Editing a minibinder against a Stenotrophomonas DUF6984 protein

The target was a DUF6984 domain-containing protein from Stenotrophomonas.

Target sequence: MRDITGLERLLIEGVASRLAPLEASGLTADLERAVVADDAVQGARVVFAIAGYERPSCKGPHSYPVEIRLSDADGAELTAVLYADENNRLYELEIIRWGEGLPLAPDASSARFY

Starting binder: ELKIAEAYKSYSPHRRGYGKLEDGRIVEADFLPEDFDPNSPEDIELLEEAILNDPEYRRRYLQ

A model of the two together, with the target as the first chain:
Amino acid sequence: MRDITGLERLLIEGVASRLAPLEASGLTADLERAVVADDAVQGARVVFAIAGYERPSCKGPHSYPVEIRLSDADGAELTAVLYADENNRLYELEIIRWGEGLPLAPDASSARFY
Amino acid sequence: ELKIAEAYKSYSPHRRGYGKLEDGRIVEADFLPEDFDPNSPEDIELLEEAILNDPEYRRRYLQ
Repeated sequence: MRDITGLERLLIEGVASRLAPLEASGLTADLERAVVADDAVQGARVVFAIAGYERPSCKGPHSYPVEIRLSDADGAELTAVLYADENNRLYELEIIRWGEGLPLAPDASSARFY
Repeated sequence: ELKIAEAYKSYSPHRRGYGKLEDGRIVEADFLPEDFDPNSPEDIELLEEAILNDPEYRRRYLQ
């Protein structure tokens, strides 16, 4: 397990800022207790663990209804998608580099939320 | 009509795929074939069909 990065925190906070108040509060509370439990793909797909929450086997995660767009260090287009588990608890972040390869160094300041 | 300009194979164990539409919107479907190739036009058609047959997509984007 590892601590969440500044980028990961920024993207999750950005999603929360676009949610209805109850959903935003839930996501923010989960973020305060989150660590990264799985990072096998160099940060391109991470799974979170939440302190005090025993996550059941997740069969069908669902995305938060907020699109995240940002740029990589070389200007490549990135999309991020944030997922909740079936109990609506923070679960997964995937960062998509359009074209080829994994994200190089996503530019946090370029992030936009829709 | 759904037109996926670019596709991506997720690292998720749910065999997820993503599509970027020509207008920049992102669509997704789970349970694609394990050998899904996002650079194959034929496989992109599978992703398009999976999304178009999803009642949630139809409700959200085709109404």

All structures and binding effects here are predicted, not measured, and could be wrong.

The predicted effect of the first mutant, Tyr8Leu+Arg16Gln, was weaker binding. In the binder's first strand, Leu8 still lay against the target's Ile96 and Trp98. In its second, Gln16 gave up arginine's hydrogen bond to target Tyr83 and salt bridges to Glu92 and Glu94. The lost charge was a plausible cause, though the edits came together.

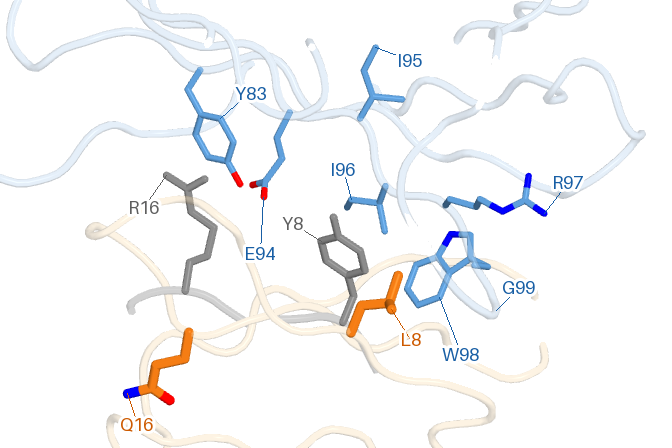
Tyr8Leu+Arg16Gln near target Tyr83, Glu94, Ile96 and Trp98, with old side chains gray, new ones orange and target residues blue. These views use one predicted model apiece and draw its polar contacts as dashes; the text follows the consensus of the predictions, so the two can differ.

In this binder, Gly19Ala+Glu28Gln boosted predicted binding. Ala19, like the glycine, only grazed target Trp98. Gln28, in the third strand, kept the hydrogen bonds to target Ser63 and Tyr83, and binder His14 gained one to target Tyr91. Alanine may have steadied the second strand, or removing a charge may have suited this acidic surface. Both edits were carried forward as the working design.

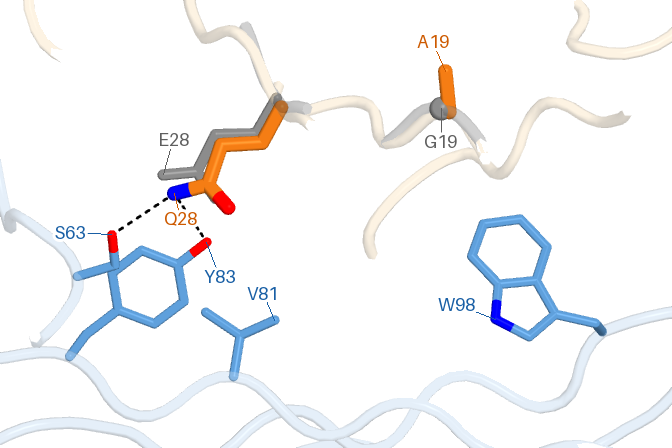
Gly19Ala+Glu28Gln with target Ser63, Val81, Tyr83 and Trp98.

The modelled interface after Arg16His was plausibly less stable. Histidine still leaned on the target's Tyr83 and hydrogen-bonded to its Glu92, but the salt bridges were gone. A shorter, mostly neutral side chain seemed a poor substitute for arginine beside these glutamates.

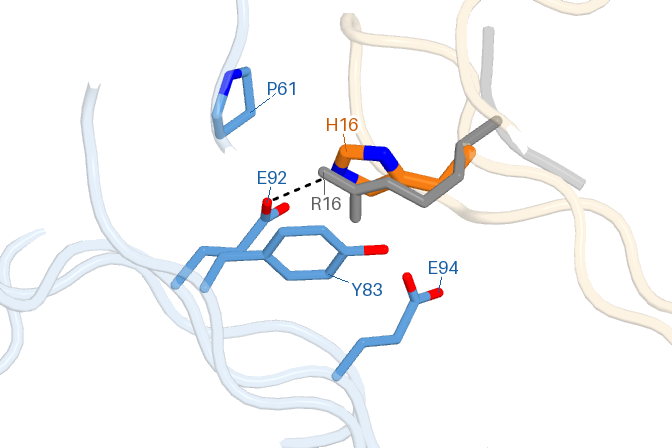
Arg16His with target Tyr83, Glu92 and Glu94.

Given Tyr18Arg, the model expected greatly diminished binding. This second-strand tyrosine had covered the target's Val81, Glu94 and Ile96 and hydrogen-bonded to Tyr83 and Glu94. Arginine kept the rest but lost Glu94, and the binder's neighboring loop shed contacts too. A charge probably sat badly over the greasy valine and isoleucine.

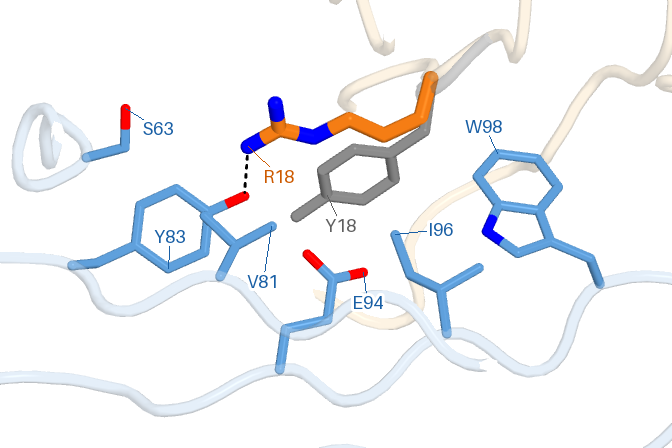
Tyr18Arg with target Val81, Tyr83, Glu94 and Ile96.

With Glu6Asp+Ala19Val, binding dropped, per the model. Asp6, in the first strand, still met the target's Trp98 and Gly99 backbone, and Val19 only brushed Trp98. The difference appeared elsewhere: binder Arg16 lost target Tyr83 and Glu92, while binder Arg15 took over Tyr83. Either edit could have caused that shift.

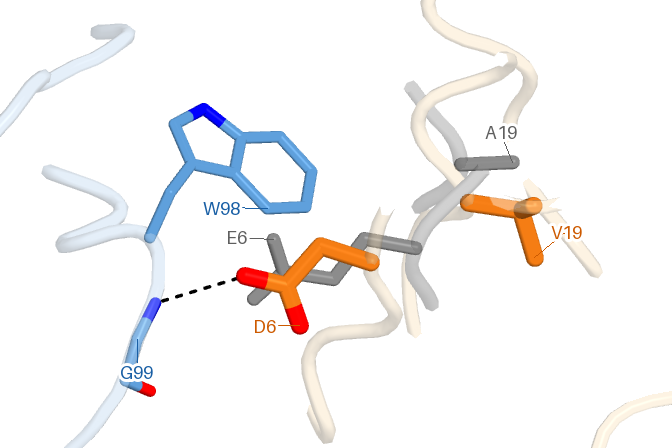
Glu6Asp+Ala19Val with target Trp98 and Gly99.

For Tyr18Ile+Arg25Ser, expected binding was about on par with the working design's. Ile18 retained only target Ile96, and binder position 25 stayed at the fringe, near target Arg69. Binder Tyr8 picked up a hydrogen bond to target Glu94, perhaps compensating. The working design stayed unchanged.

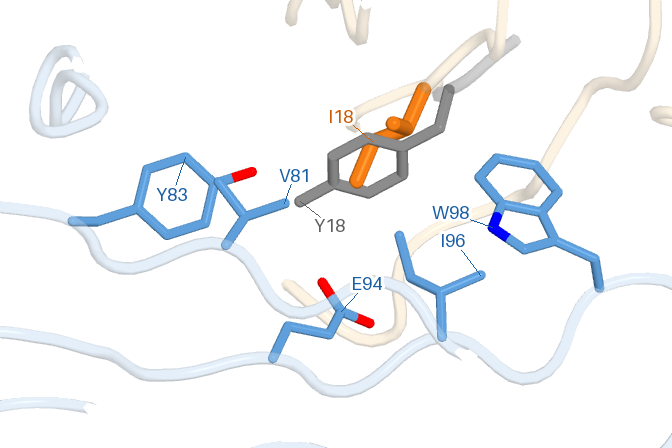
Tyr18Ile with target Val81, Tyr83, Glu94 and Ile96.

The predicted effect of Ser10Lys+Lys20Glu was much weaker binding, and the binder could not be placed reliably. Its loop residue Ser10 had hydrogen-bonded to target Glu94, while second-strand Lys20 had paired with target Glu77 and rested on Trp98. Crowding at the first site or charge repulsion at the second could have been responsible.

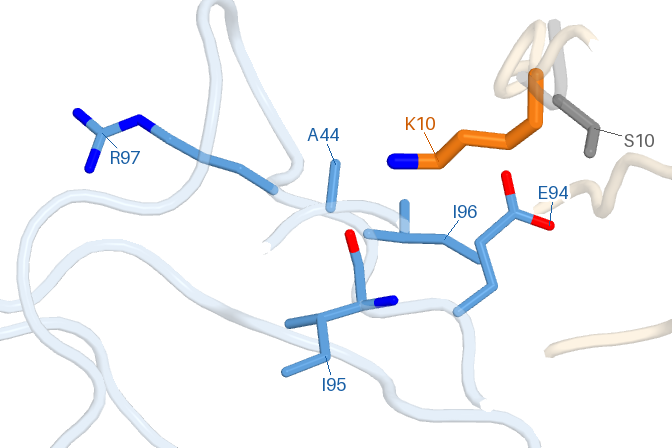
Ser10Lys, laid onto the earlier design's pose, with target Ala44, Glu94 and Ile96.

Asp30Ile sharply reduced predicted binding, again leaving the binder's placement uncertain. Asp30, in the third strand, had made no lasting contact with the target, so the contacts did not explain this. It may have supported the binder's own fold.

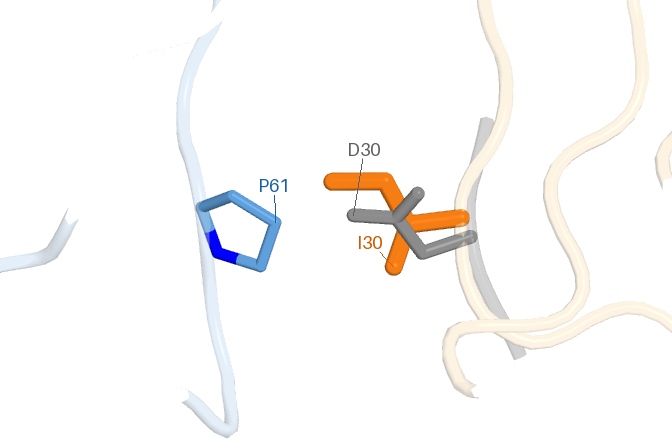
Asp30Ile, laid onto the earlier design's pose, with target Pro61.

The modelled interface after Ser10Arg was plausibly far less stable, with no trustworthy binding mode. Replacing the serine that bonded to target Glu94 was enough by itself. Together with the lysine mutant, this suggested that the loop could not accommodate a long, positive side chain here, even beside a glutamate.

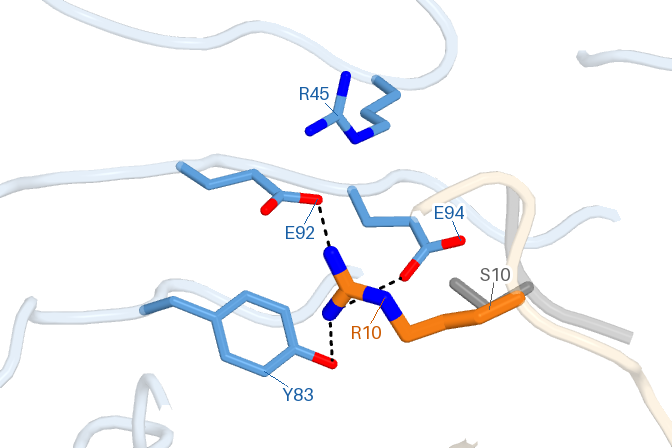
Ser10Arg with target Arg45, Glu92 and Glu94.

Given Tyr18Phe, the model expected essentially unaltered binding. The ring stayed on the target's Val81 and Ile96 but lost the hydroxyl's bonds to Tyr83 and Glu94. In this design, nonpolar contact apparently mattered more than those bonds. The working design kept its tyrosine.

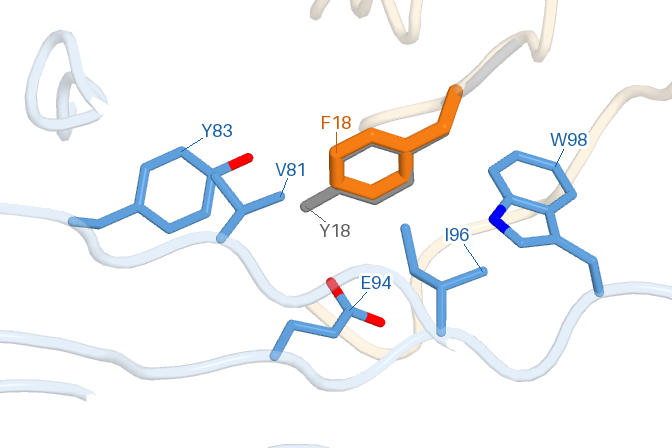
Tyr18Phe with target Val81, Tyr83, Glu94 and Ile96.

With Arg16Tyr, modelled binding fell. Tyrosine found no stable partner where arginine had engaged the target's Tyr83, Glu92 and Glu94. Like glutamine and histidine, it presumably lacked the flexible reach and positive charge this spot favored.

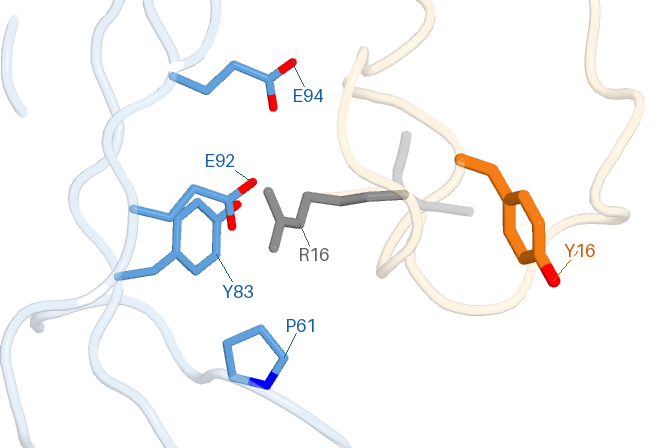
Arg16Tyr with target Tyr83, Glu92 and Glu94.

For Pro13Asp, expected binding was far weaker than the working design's. This loop proline had only skimmed target Arg45, and aspartate made no lasting contact. Next door, however, binder His14 lost the target's Lys59, Pro61 and Tyr91. Proline's rigid backbone had probably held the loop in shape.

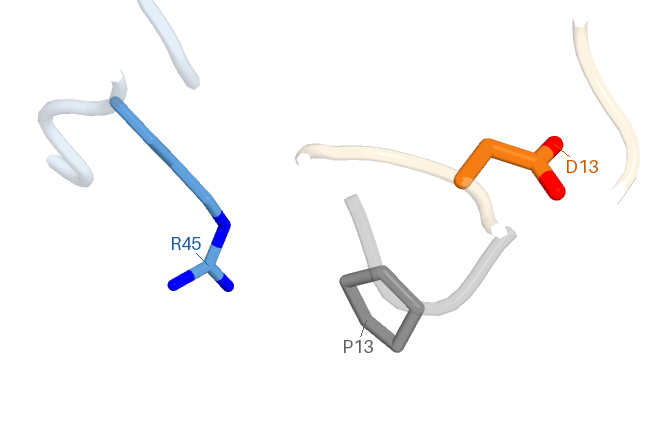
Pro13Asp with target Arg45.

The predicted effect of Ile26Ser was stronger binding. The third-strand isoleucine had rested against the target's Thr79 and Trp98. Serine let go of Trp98 but hydrogen-bonded to Thr79, and its backbone bonded to target Glu67. Binder Arg60, in the second helix, also reached the backbone of target Tyr114. A small polar residue may have let the strand settle closer. This mutant became the working design.

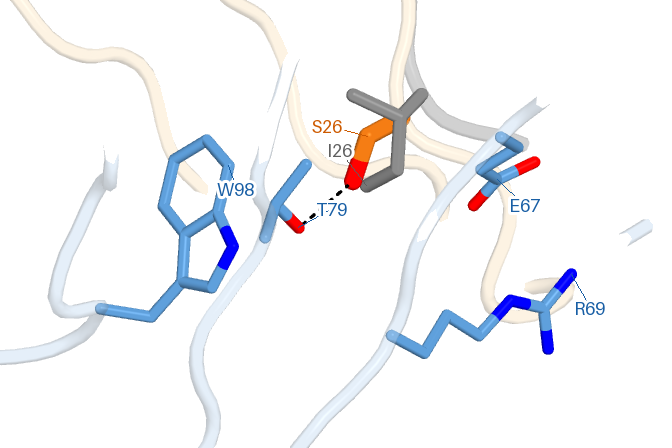
Ile26Ser with target Glu67, Thr79 and Trp98.

In this binder, Tyr18Leu+Gln28Asn greatly reduced predicted binding. Leu18 kept the target's Val81 and Ile96 but lost Tyr83, Glu94 and Trp98, which the tyrosine had also reached in the new working design. The shorter Asn28 lost the hydrogen bond to target Ser63. Either loss could have mattered.

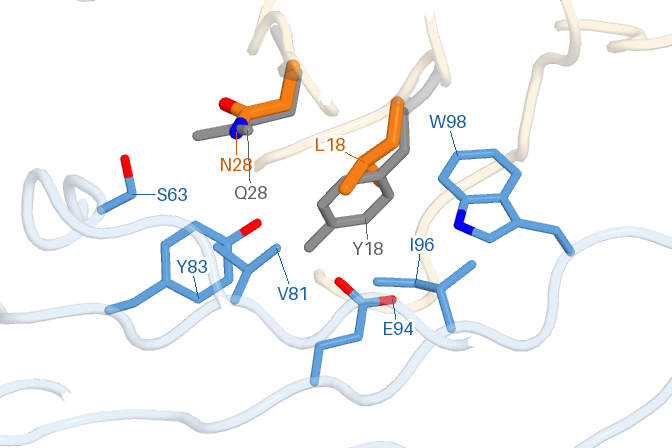
Tyr18Leu+Gln28Asn with target Ser63, Val81, Tyr83 and Ile96.

The modelled interface after Ser12His was plausibly much less stable. The loop serine had simply sat against target Arg45, whereas histidine hydrogen-bonded to Arg45 and Glu92 and touched Pro61. Yet binder Tyr11 lost target Arg45, and binder His14 lost target Tyr91. The larger side chain seemed to make its contacts at its neighbors' expense.

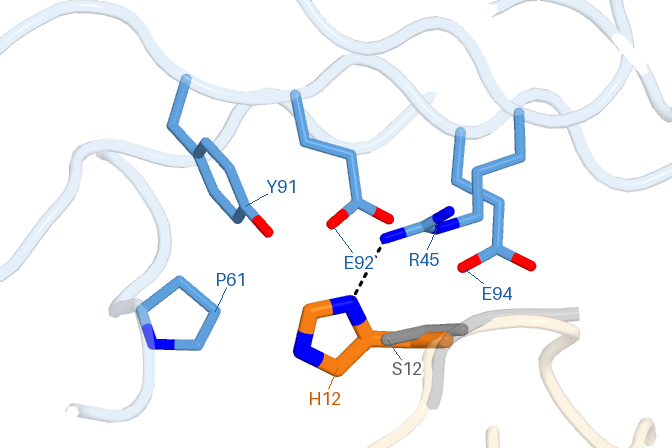
Ser12His with target Arg45, Pro61, Tyr91 and Glu92.

Given Tyr8Lys, the model expected severely diminished binding. Lysine still lay along the target's Ile96 and Trp98 and even added hydrogen bonds to the backbone of Arg97 and Gly99. The contacts alone did not explain the drop, but a flexible, charged chain probably covered this hydrophobic patch less well than a ring.

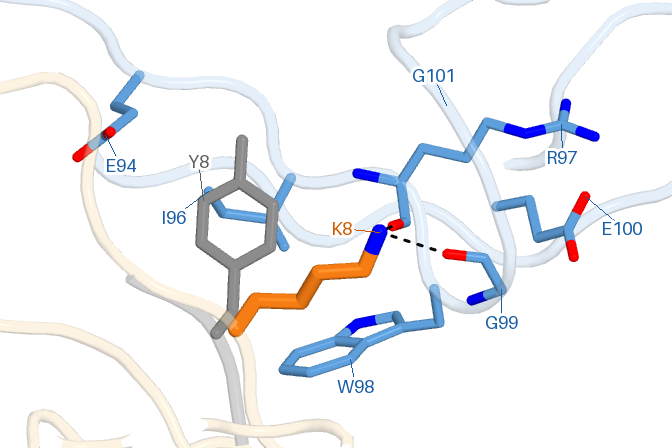
Tyr8Lys with target Ile96, Arg97, Trp98 and Gly99.

With Tyr18Phe+Gln28Glu, binding dropped steeply, per the model. Phe18 held only the target's Val81 and Ile96, while Glu28 traded target Ser63 for Tyr83. Phenylalanine had been tolerated earlier, which cast suspicion on the restored negative charge. That earlier mutant lacked Ser26, though, so the tyrosine might have become more important since.

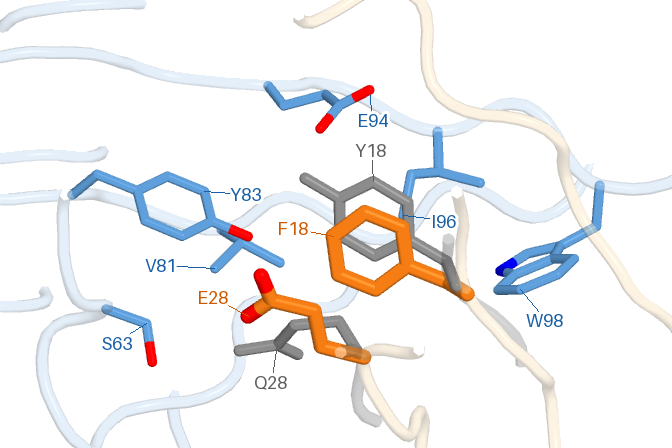
Tyr18Phe+Gln28Glu with target Ser63, Val81, Tyr83 and Ile96.

The best design overall carried Gly19Ala+Ile26Ser+Glu28Gln. It was predicted to bind far better than the starting binder, with a confidently modelled interface.

Final binder: ELKIAEAYKSYSPHRRGYAKLEDGRSVQADFLPEDFDPNSPEDIELLEEAILNDPEYRRRYLQ

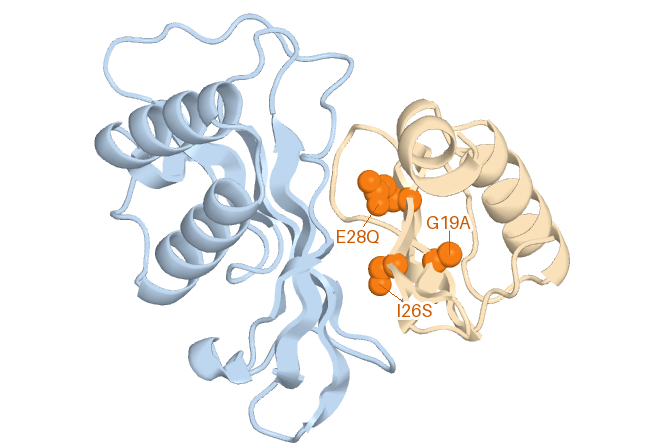
The final complex, with the target pale blue, the binder pale orange and the side chains that differ from the start as orange spheres.

The predictions favored a binder that covered the target's Val81, Ile96 and Trp98 with Tyr8 and Tyr18. Nonpolar replacements at 18 were tolerated except in the later mutants that also changed Gln28, while a positive charge at 8 or 18 was costly. Charge belonged at binder Arg16, facing target Glu92 and Glu94, where no replacement matched it. Binder Lys20 similarly paired with target Glu77, though it was never tested alone.

In the binder's loop, the predictions favored small serines at 10 and 12 and proline at 13, with Tyr11 against target Val41, Arg45 and Leu102, and His14 against Lys59, Pro61 and Tyr91. In its third strand, they favored a small hydroxyl at 26 for target Thr79 and, less certainly, neutral glutamine at 28 for target Ser63. They argued against enlarging the loop serines, and against assuming that residues with little or no target contact, such as binder Pro13 and Asp30, were free to change.